Researcher: The site on this target, an RNA-binding protein from Bacillota, puts greasy leucine and methionine side chains right beside polar and charged ones. How does a nanobody cover the first kind without paying too much to strip water from the second?

The target sequence is: MTHELKIQPKYFNDVLMGTKTFEIRKNDRNYKVGDMLILKEWVPGTRVYTGKELARKVTYITDYQQKPGYVVMAIE

The starting nanobody is: EVQLVESGGGLVQPGRSLTLSCAASGFTFSIRPMGWYRQAPGKQRELVAAIRDDLTSYADSVKGRFTISRDNAKNSIYLQMNSLRPEDTALYYCAAKLPGSTGLYWGQGTQVTVSS

This is the structural model for those sequences.
């Protein structure tokens, strides 16, 4: 399954550099290990997509000690 | 041995331009994420621009003014800095993320000072 997600430029840059290897999201999409995330750079001030995106695969999911409905996803 | 060597920093007047260079050695350059970070006195180091493959991204504060590029034949990345402002004054570092590393490899930094 493929999920398109907004990501702010700061975090997009960190994912691009390979220093941010996880996403914390409300699990309103029933994420599974093996799913693909398309992280689309989106600027909150102007509320527009920049047209840049990154693809990452979900490799591990946990809701341990998260607020109800939230998961932490490892991505590669 | 991994080395990242920055050059091109200096003292410039506001509104002027500079080009920073980072020469890389000791790793397979063309496929590694690389970027420019900067650190002003008393502030945390921040990512300014990043490049991986053909994809570039920029901090909001420099978007439209700075351009990162890569030359695989010279194992180098560059930062073209236009319309420089006093707020761009910082020590600029080249960085690379290598396979299996626990963090970034850093250059020594090159100082950029924007002042009248």
């Amino acid at each position: 399954m493929t999920h398109e997600l907004k990501i702010q430029p700061k975090y997009f840059n960190d994912v691009l550099m390979g220093t941010k290897t996880f996403e914390i999201r409300k699990n309103d999409r029933n994420y599974k290990v093996g799913d693909m995330l398309i992280l689309k750079e989106w600027v909150p001030g102007t509320r527009v997509y920049t047209g840049k995106e990154l693809a990452r695969k979900v490799t591990y999911i946990t809701d341990y000690q998260q607020k109800p409905g939230y998961v932490v996803m490892a991505i590669e | 041995e991994v080395q990242l060597v920055e050059s091109g920093g200096g003292l410039v007047q506001p509104g002027r331009s500079l080009t920073l260079s980072c020469a890389a050695s000791g790793f397979t350059f063309s496929i590694r994420p690389m970027g420019w970070y900067r650190q002003a006195p008393g502030k945390q180091r921040e990512l300014v621009a990043a490049i991986r493959d053909d994809l570039t991204s920029y901090a909001d504060s420099v978007k439209g003014r700075f351009t990162i590029s890569r030359d695989n034949a010279k194992n180098s990345i560059y930062l073209q800095m236009n319309s420089l402002r006093p707020e761009d004054t910082a020590l600029y570092y080249c960085a690379a993320k290598l396979p299996g590393s626990t963090g970034l490899y850093w250059g020594q930094g090159t100082q950029v000072t924007v002042s009248s």

Modeller: Every structure and binding outcome here is a computed prediction, not a measurement. Numbering runs sequentially along each chain and follows no antibody scheme.

At the start, the binder's Pro33, Leu47 and Ala50 gather around Met17 on a target helix, while its Arg52 and Leu55 cover the neighbouring Leu16. Binder residues Thr56, Ser57 and Tyr58 supply hydrogen bonds, and in CDR3, Lys97 and Leu104 rest on the target loop at Gly18 and Thr19. Each design is compared with the template, meaning the best sequence so far.

Researcher: What does Arg32→Asn do in the binder's CDR1?

Modeller: It is predicted to boost binding, and this design becomes the template. Neither side chain keeps up a contact with the target, and the binder's Leu47 loses its contact with target Met17, so the contacts do not explain the gain.

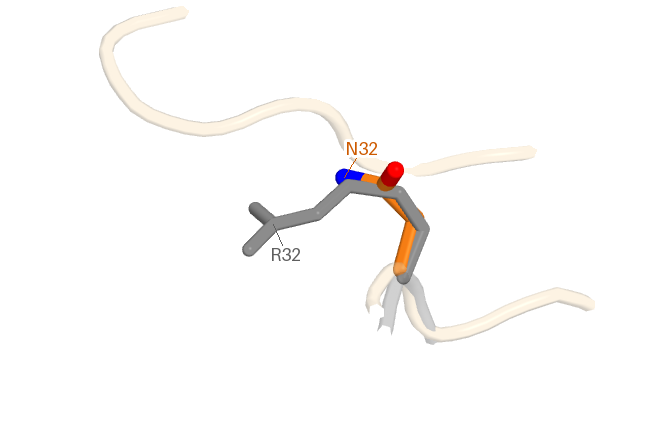
Arg32→Asn has no target residue near enough to draw; close-ups show the old side chain in gray, the new one in orange and target residues in blue. Each close-up shows one of several predicted models, with close polar atoms joined by dashes; the text follows the consensus of the predictions, so the two can differ.

Researcher: And Ser57→Arg, in CDR2?

Modeller: Predicted affinity falls sharply. Serine sits against the target's Phe12 and Asn13 and hydrogen-bonds to Asn13 and Glu41. With arginine, the binder cannot be placed reliably. A positive charge might seem a good match for Glu41, but there is probably no room for so long a side chain.

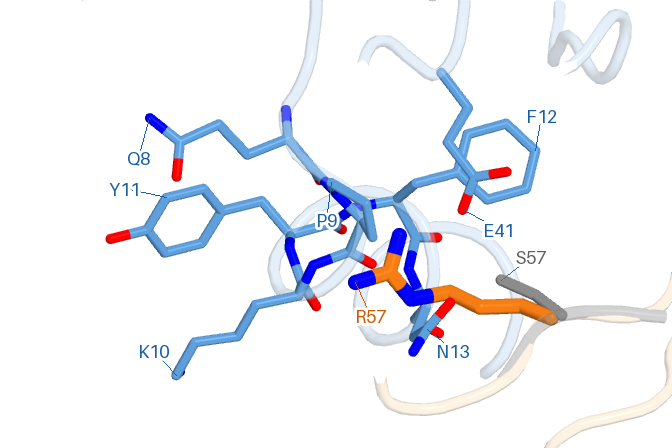
Ser57→Arg is laid onto the template's pose, near target Phe12, Asn13 and Glu41.

Researcher: What about Pro33→Tyr in CDR1?

Modeller: That design scores far below the template. Proline lies against target Met17, whereas the tyrosine version has no dependable binding geometry. The large aromatic ring may crowd the methionine, and losing proline's rigid backbone may also loosen the loop.

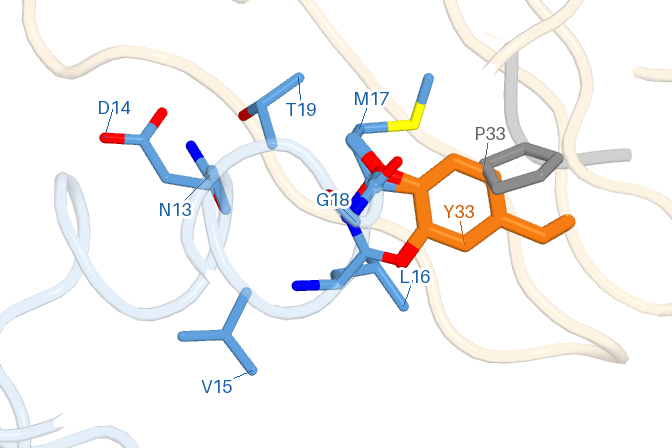
Pro33→Tyr is shown with the target stretch from Asn13 to Thr19, including Met17.

Researcher: How does Arg52→Tyr fare in CDR2?

Modeller: The modelled interaction gets weaker. The binder's arginine touches target Leu16 but also sits near target Arg56, a like charge. Tyrosine would remove that repulsion, yet the complex becomes uncertain. Perhaps the flexible arginine chain fits over Leu16 in a way that a stiff ring cannot.

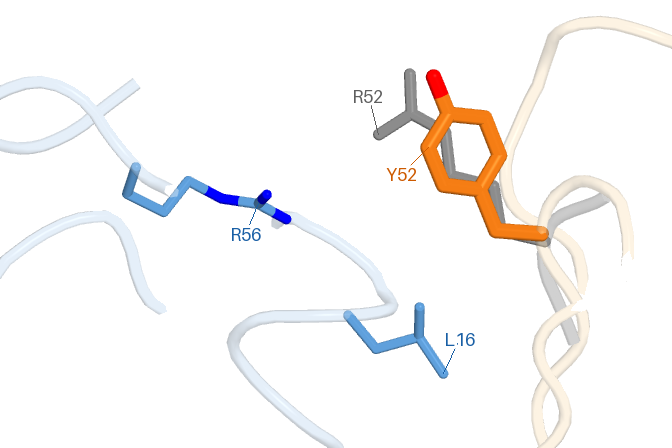
The binder's Arg52→Tyr swap appears beside target Leu16 and Arg56.

Researcher: In CDR3, what comes of Lys97→Phe?

Modeller: This swap is predicted to diminish binding. In the template, lysine only grazes the target's Met17 and Gly18, and with phenylalanine no trustworthy arrangement emerges. Where a helix gives way to a loop, polar backbone groups are often exposed, and these may suit a bulky hydrophobic ring poorly.

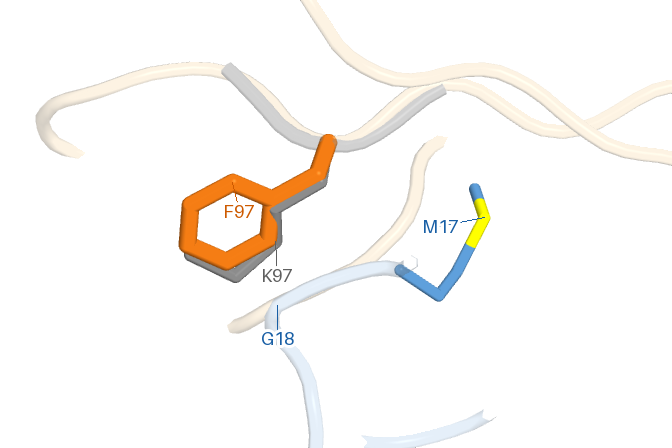
Lys97→Phe is overlaid on the template's pose next to target Met17 and Gly18.

Researcher: And Lys97→Asn at the same position?

Modeller: Predicted affinity is about unchanged, so lysine stays. Asparagine replaces the glancing contact with hydrogen bonds to the backbone of target Met17 and Gly18. Those bonds may only repay the cost of taking the same groups away from water.

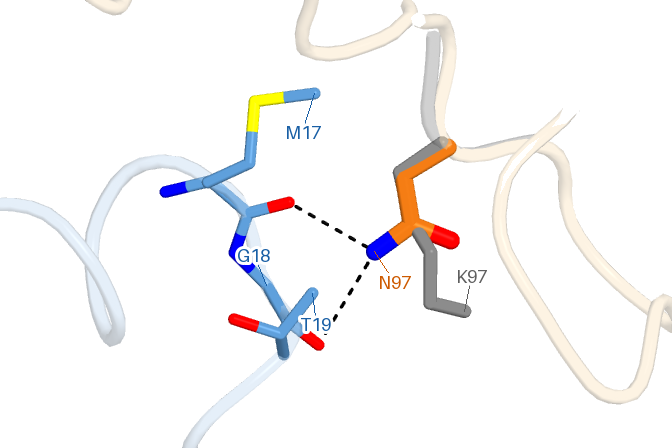
Lys97→Asn is drawn with target Met17, Gly18 and Thr19.

Researcher: Back in CDR2, what does Ser57→His give?

Modeller: A much weaker modelled interaction. Serine's hydrogen bonds to target Asn13 and Glu41 give way to a complex too uncertain to read. Histidine is shorter than arginine and usually neutral, so bulk looks a likelier shared problem than charge.

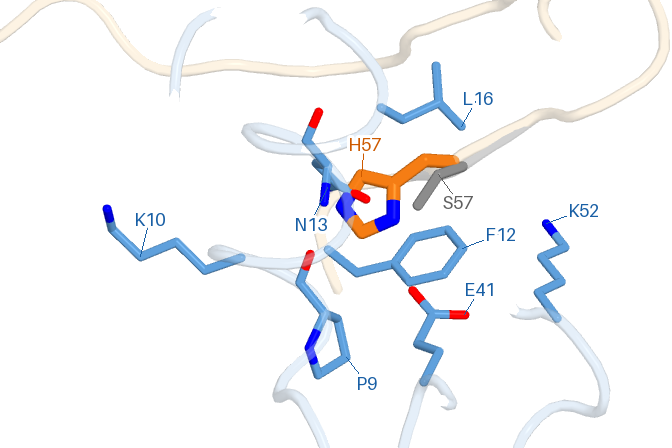
Ser57→His is superimposed on the template's pose among target Phe12, Asn13, Leu16, Glu41 and Lys52.

Researcher: What happens with Gly35→Thr, at the end of CDR1?

Modeller: It scores far below the template. Glycine just brushes target Met17, and with threonine the binder finds no convincing position. The absence of a side chain here plausibly leaves space for the methionine, which a branched residue would invade.

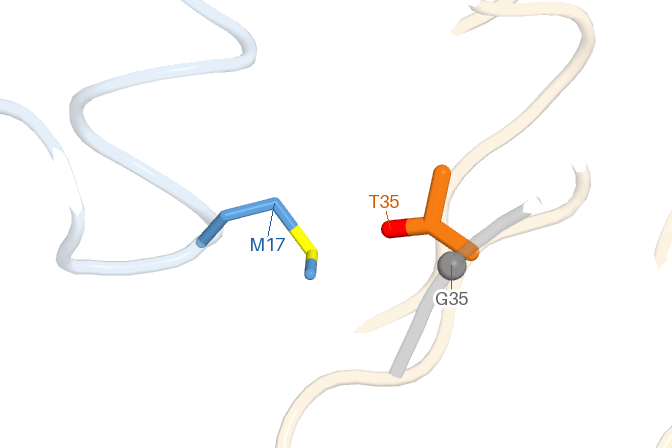
Gly35→Thr is shown beside target Met17.

Researcher: How about Ser57→Gly?

Modeller: Predicted affinity rises sharply, and the swap joins Asn32 in the template. Serine's snug contact with target Phe12 and its hydrogen bonds to Asn13 and Glu41 disappear, leaving glycine in faint contact with the target's Asn13, Leu16 and Lys52.

Those contacts alone do not account for the gain. Taken with arginine and histidine, though, the result suggests that smaller is better here. Glycine may let CDR2 settle against the helix, or allow a backbone shape that other residues resist.

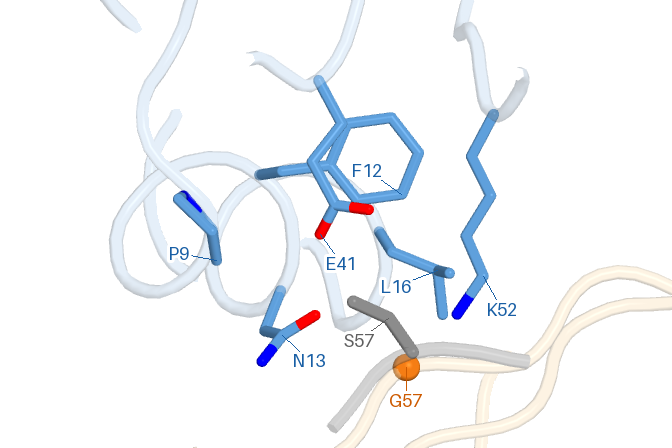
Ser57→Gly appears with target Phe12, Asn13, Leu16, Glu41 and Lys52.

Researcher: What is the effect of Ser30→Arg in CDR1?

Modeller: The design scores level with the template and is not carried forward. Neither serine nor arginine has a lasting contact with the target, so the added charge probably stays in water.

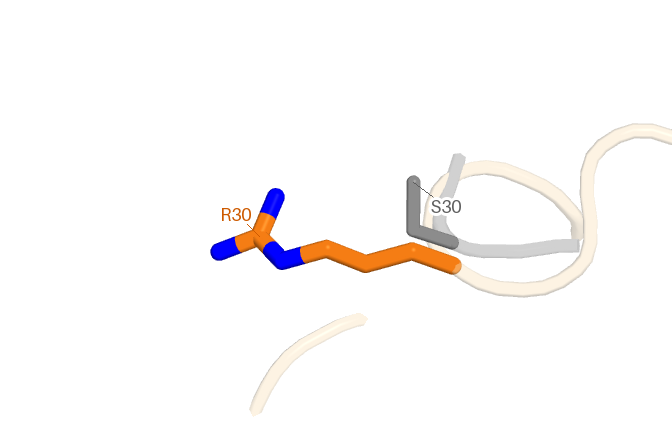
Ser30→Arg is shown with no target residue close enough to include.

Researcher: And Gly100→Arg in CDR3?

Modeller: The modelled interaction is about as strong as before, so glycine remains. The position has no consistent partner on the target, and even arginine's long reach does not find one.

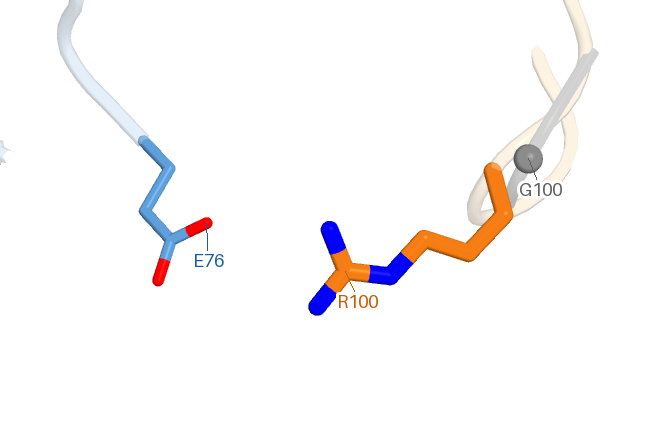
Gly100→Arg is drawn with target Glu76.

Researcher: What does Ala50→Trp do in CDR2?

Modeller: It is predicted to diminish binding greatly. Alanine's methyl group rests on target Met17, while the tryptophan design has no reliable fit. Hydrophobic chemistry should suit a methionine, but a double ring in the middle of the interface is probably too large to let the surfaces meet.

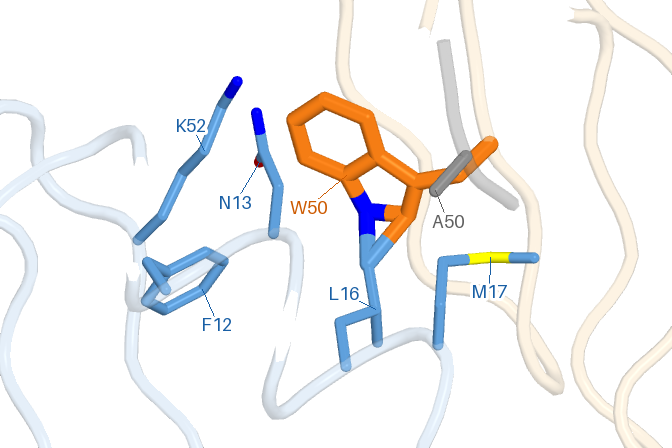
Ala50→Trp is shown among target Phe12, Asn13, Leu16 and Met17.

Researcher: Further along that loop, how does Leu55→Ile compare?

Modeller: Predicted affinity holds steady, and the template keeps leucine. Leucine touches the target's Phe12, Leu16, Lys52 and Leu54. Isoleucine keeps the hydrophobic partners and drops Lys52, while the binder's Ala50 picks up target Leu16. Either isomer seems able to cover this patch.

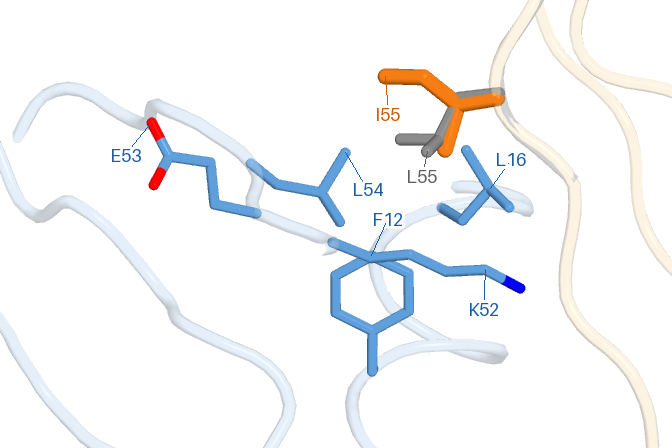
Leu55→Ile appears against target Phe12, Leu16, Lys52 and Leu54.

Researcher: What about Pro33→Leu in CDR1?

Modeller: The modelled interaction gets far weaker. Proline's contact with target Met17 is replaced by an uncertain placement of the binder. Since aliphatic leucine and aromatic tyrosine both do badly, proline's compact shape or its hold on the backbone probably matters more than greasiness.

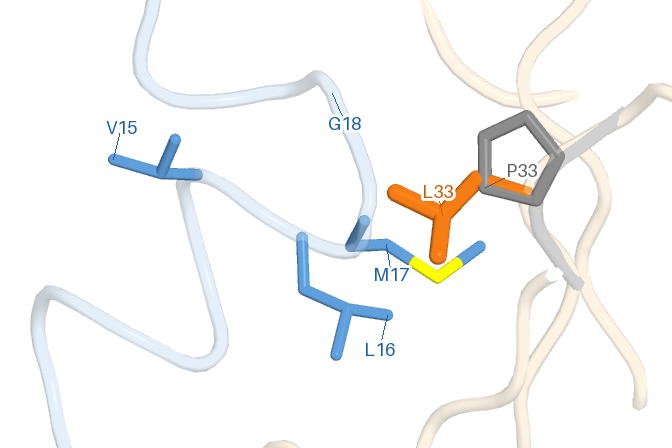
Pro33→Leu is laid onto the template's pose beside target Leu16, Met17 and Gly18.

Researcher: And Thr102→Pro in CDR3?

Modeller: It makes no real difference to predicted binding, so threonine stays. Neither residue engages the target steadily, and this part of the loop apparently tolerates a stiffer backbone without profiting from it.

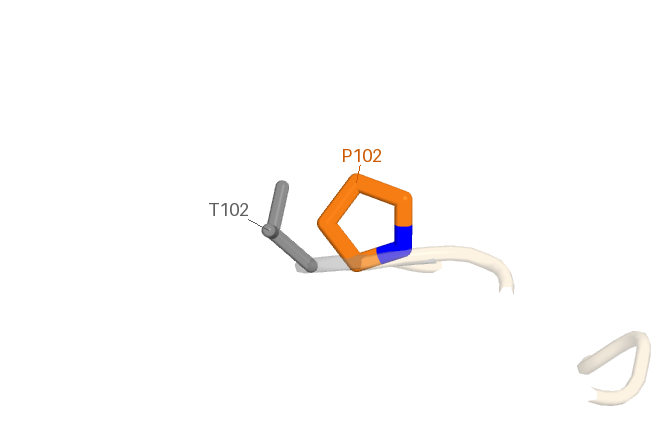
Thr102→Pro is shown with no target residue within drawing range.

Researcher: What comes of Ala50→Val in CDR2?

Modeller: This design scores above the template and replaces it. Alanine reaches only target Met17, but valine also lies against Asn13 and Leu16, and the binder's Arg52 regains its contact with target Leu16. Set beside tryptophan, this suggests a small hollow that valine fills and a large ring overflows.

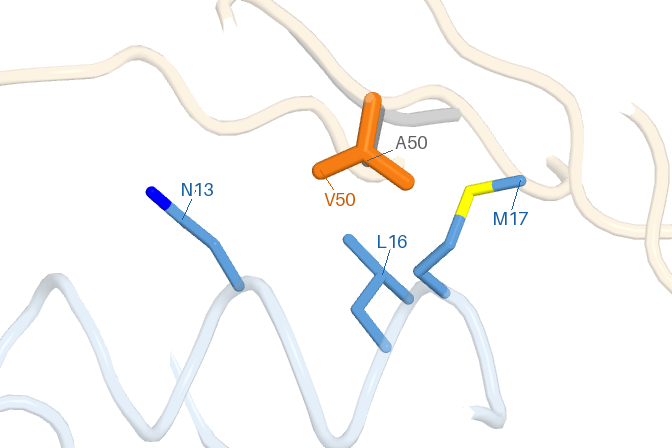
Ala50→Val is drawn with target Asn13, Leu16 and Met17.

Researcher: With Val50 in place, what does Leu55→Ile do?

Modeller: Predicted affinity again stays about the same, and leucine is retained. Here leucine meets the target's Leu16, Lys52 and Leu54, whereas isoleucine meets Phe12 and Leu16. Both cover Leu16, which may matter more than which of its neighbours they reach.

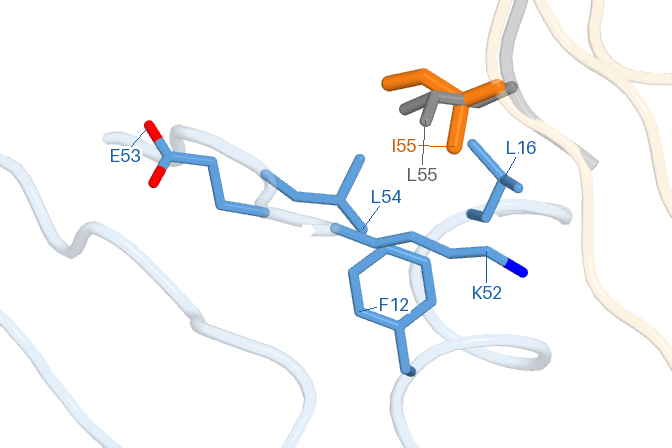
Leu55→Ile in the Val50 template is shown with target Phe12, Leu16, Lys52 and Leu54.

Researcher: Which design is best overall?

Modeller: The one carrying Arg32→Asn/Ala50→Val/Ser57→Gly. It scores far above the starting nanobody, and its interface is predicted with confidence.

Its sequence is: EVQLVESGGGLVQPGRSLTLSCAASGFTFSINPMGWYRQAPGKQRELVAVIRDDLTGYADSVKGRFTISRDNAKNSIYLQMNSLRPEDTALYYCAAKLPGSTGLYWGQGTQVTVSS

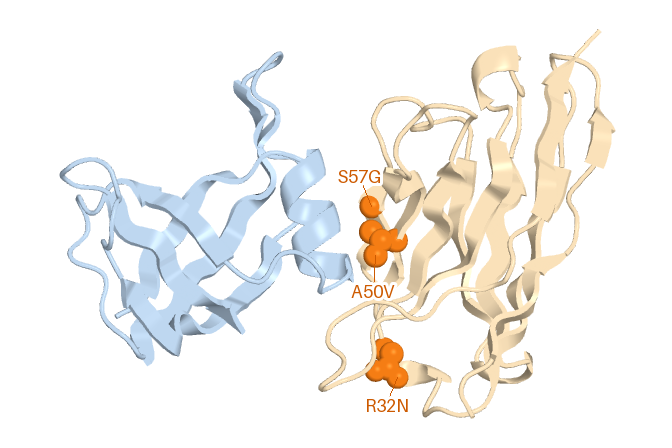
The whole final complex shows the target in pale blue and the binder in pale orange, with orange spheres marking Arg32→Asn/Ala50→Val/Ser57→Gly.

Researcher: So what does this target want from a binder?

Modeller: The predictions favor a closely fitted, largely hydrophobic surface around the target's Leu16 and Met17. The binder's Pro33, Tyr37, Leu47, Val50 and Leu104 surround the methionine, and its Val50, Arg52 and Leu55 cover the leucine. Backbone hydrogen bonds tie binder Thr56 to target Lys52 and binder Tyr58 to target Asn13.

Among the binder residues compared, the predictions prefer proline at 33, glycine at 35 and 57, and the modest hydrophobic bulk of valine at 50. They also prefer asparagine at 32, for no evident reason, and arginine over tyrosine at 52 despite the nearby positive charge. Position 55 accepts leucine or isoleucine, and 97 accepts the polar side chains of lysine or asparagine.

They argue against added bulk at 33, 35 and 57, and against the aromatic rings tried at 50, 52 and 97, while the swaps at 30, 100 and 102 bring no benefit. On this site, the predictions reward side chains sized to fit the helix more than they reward extra hydrogen bonds or charge.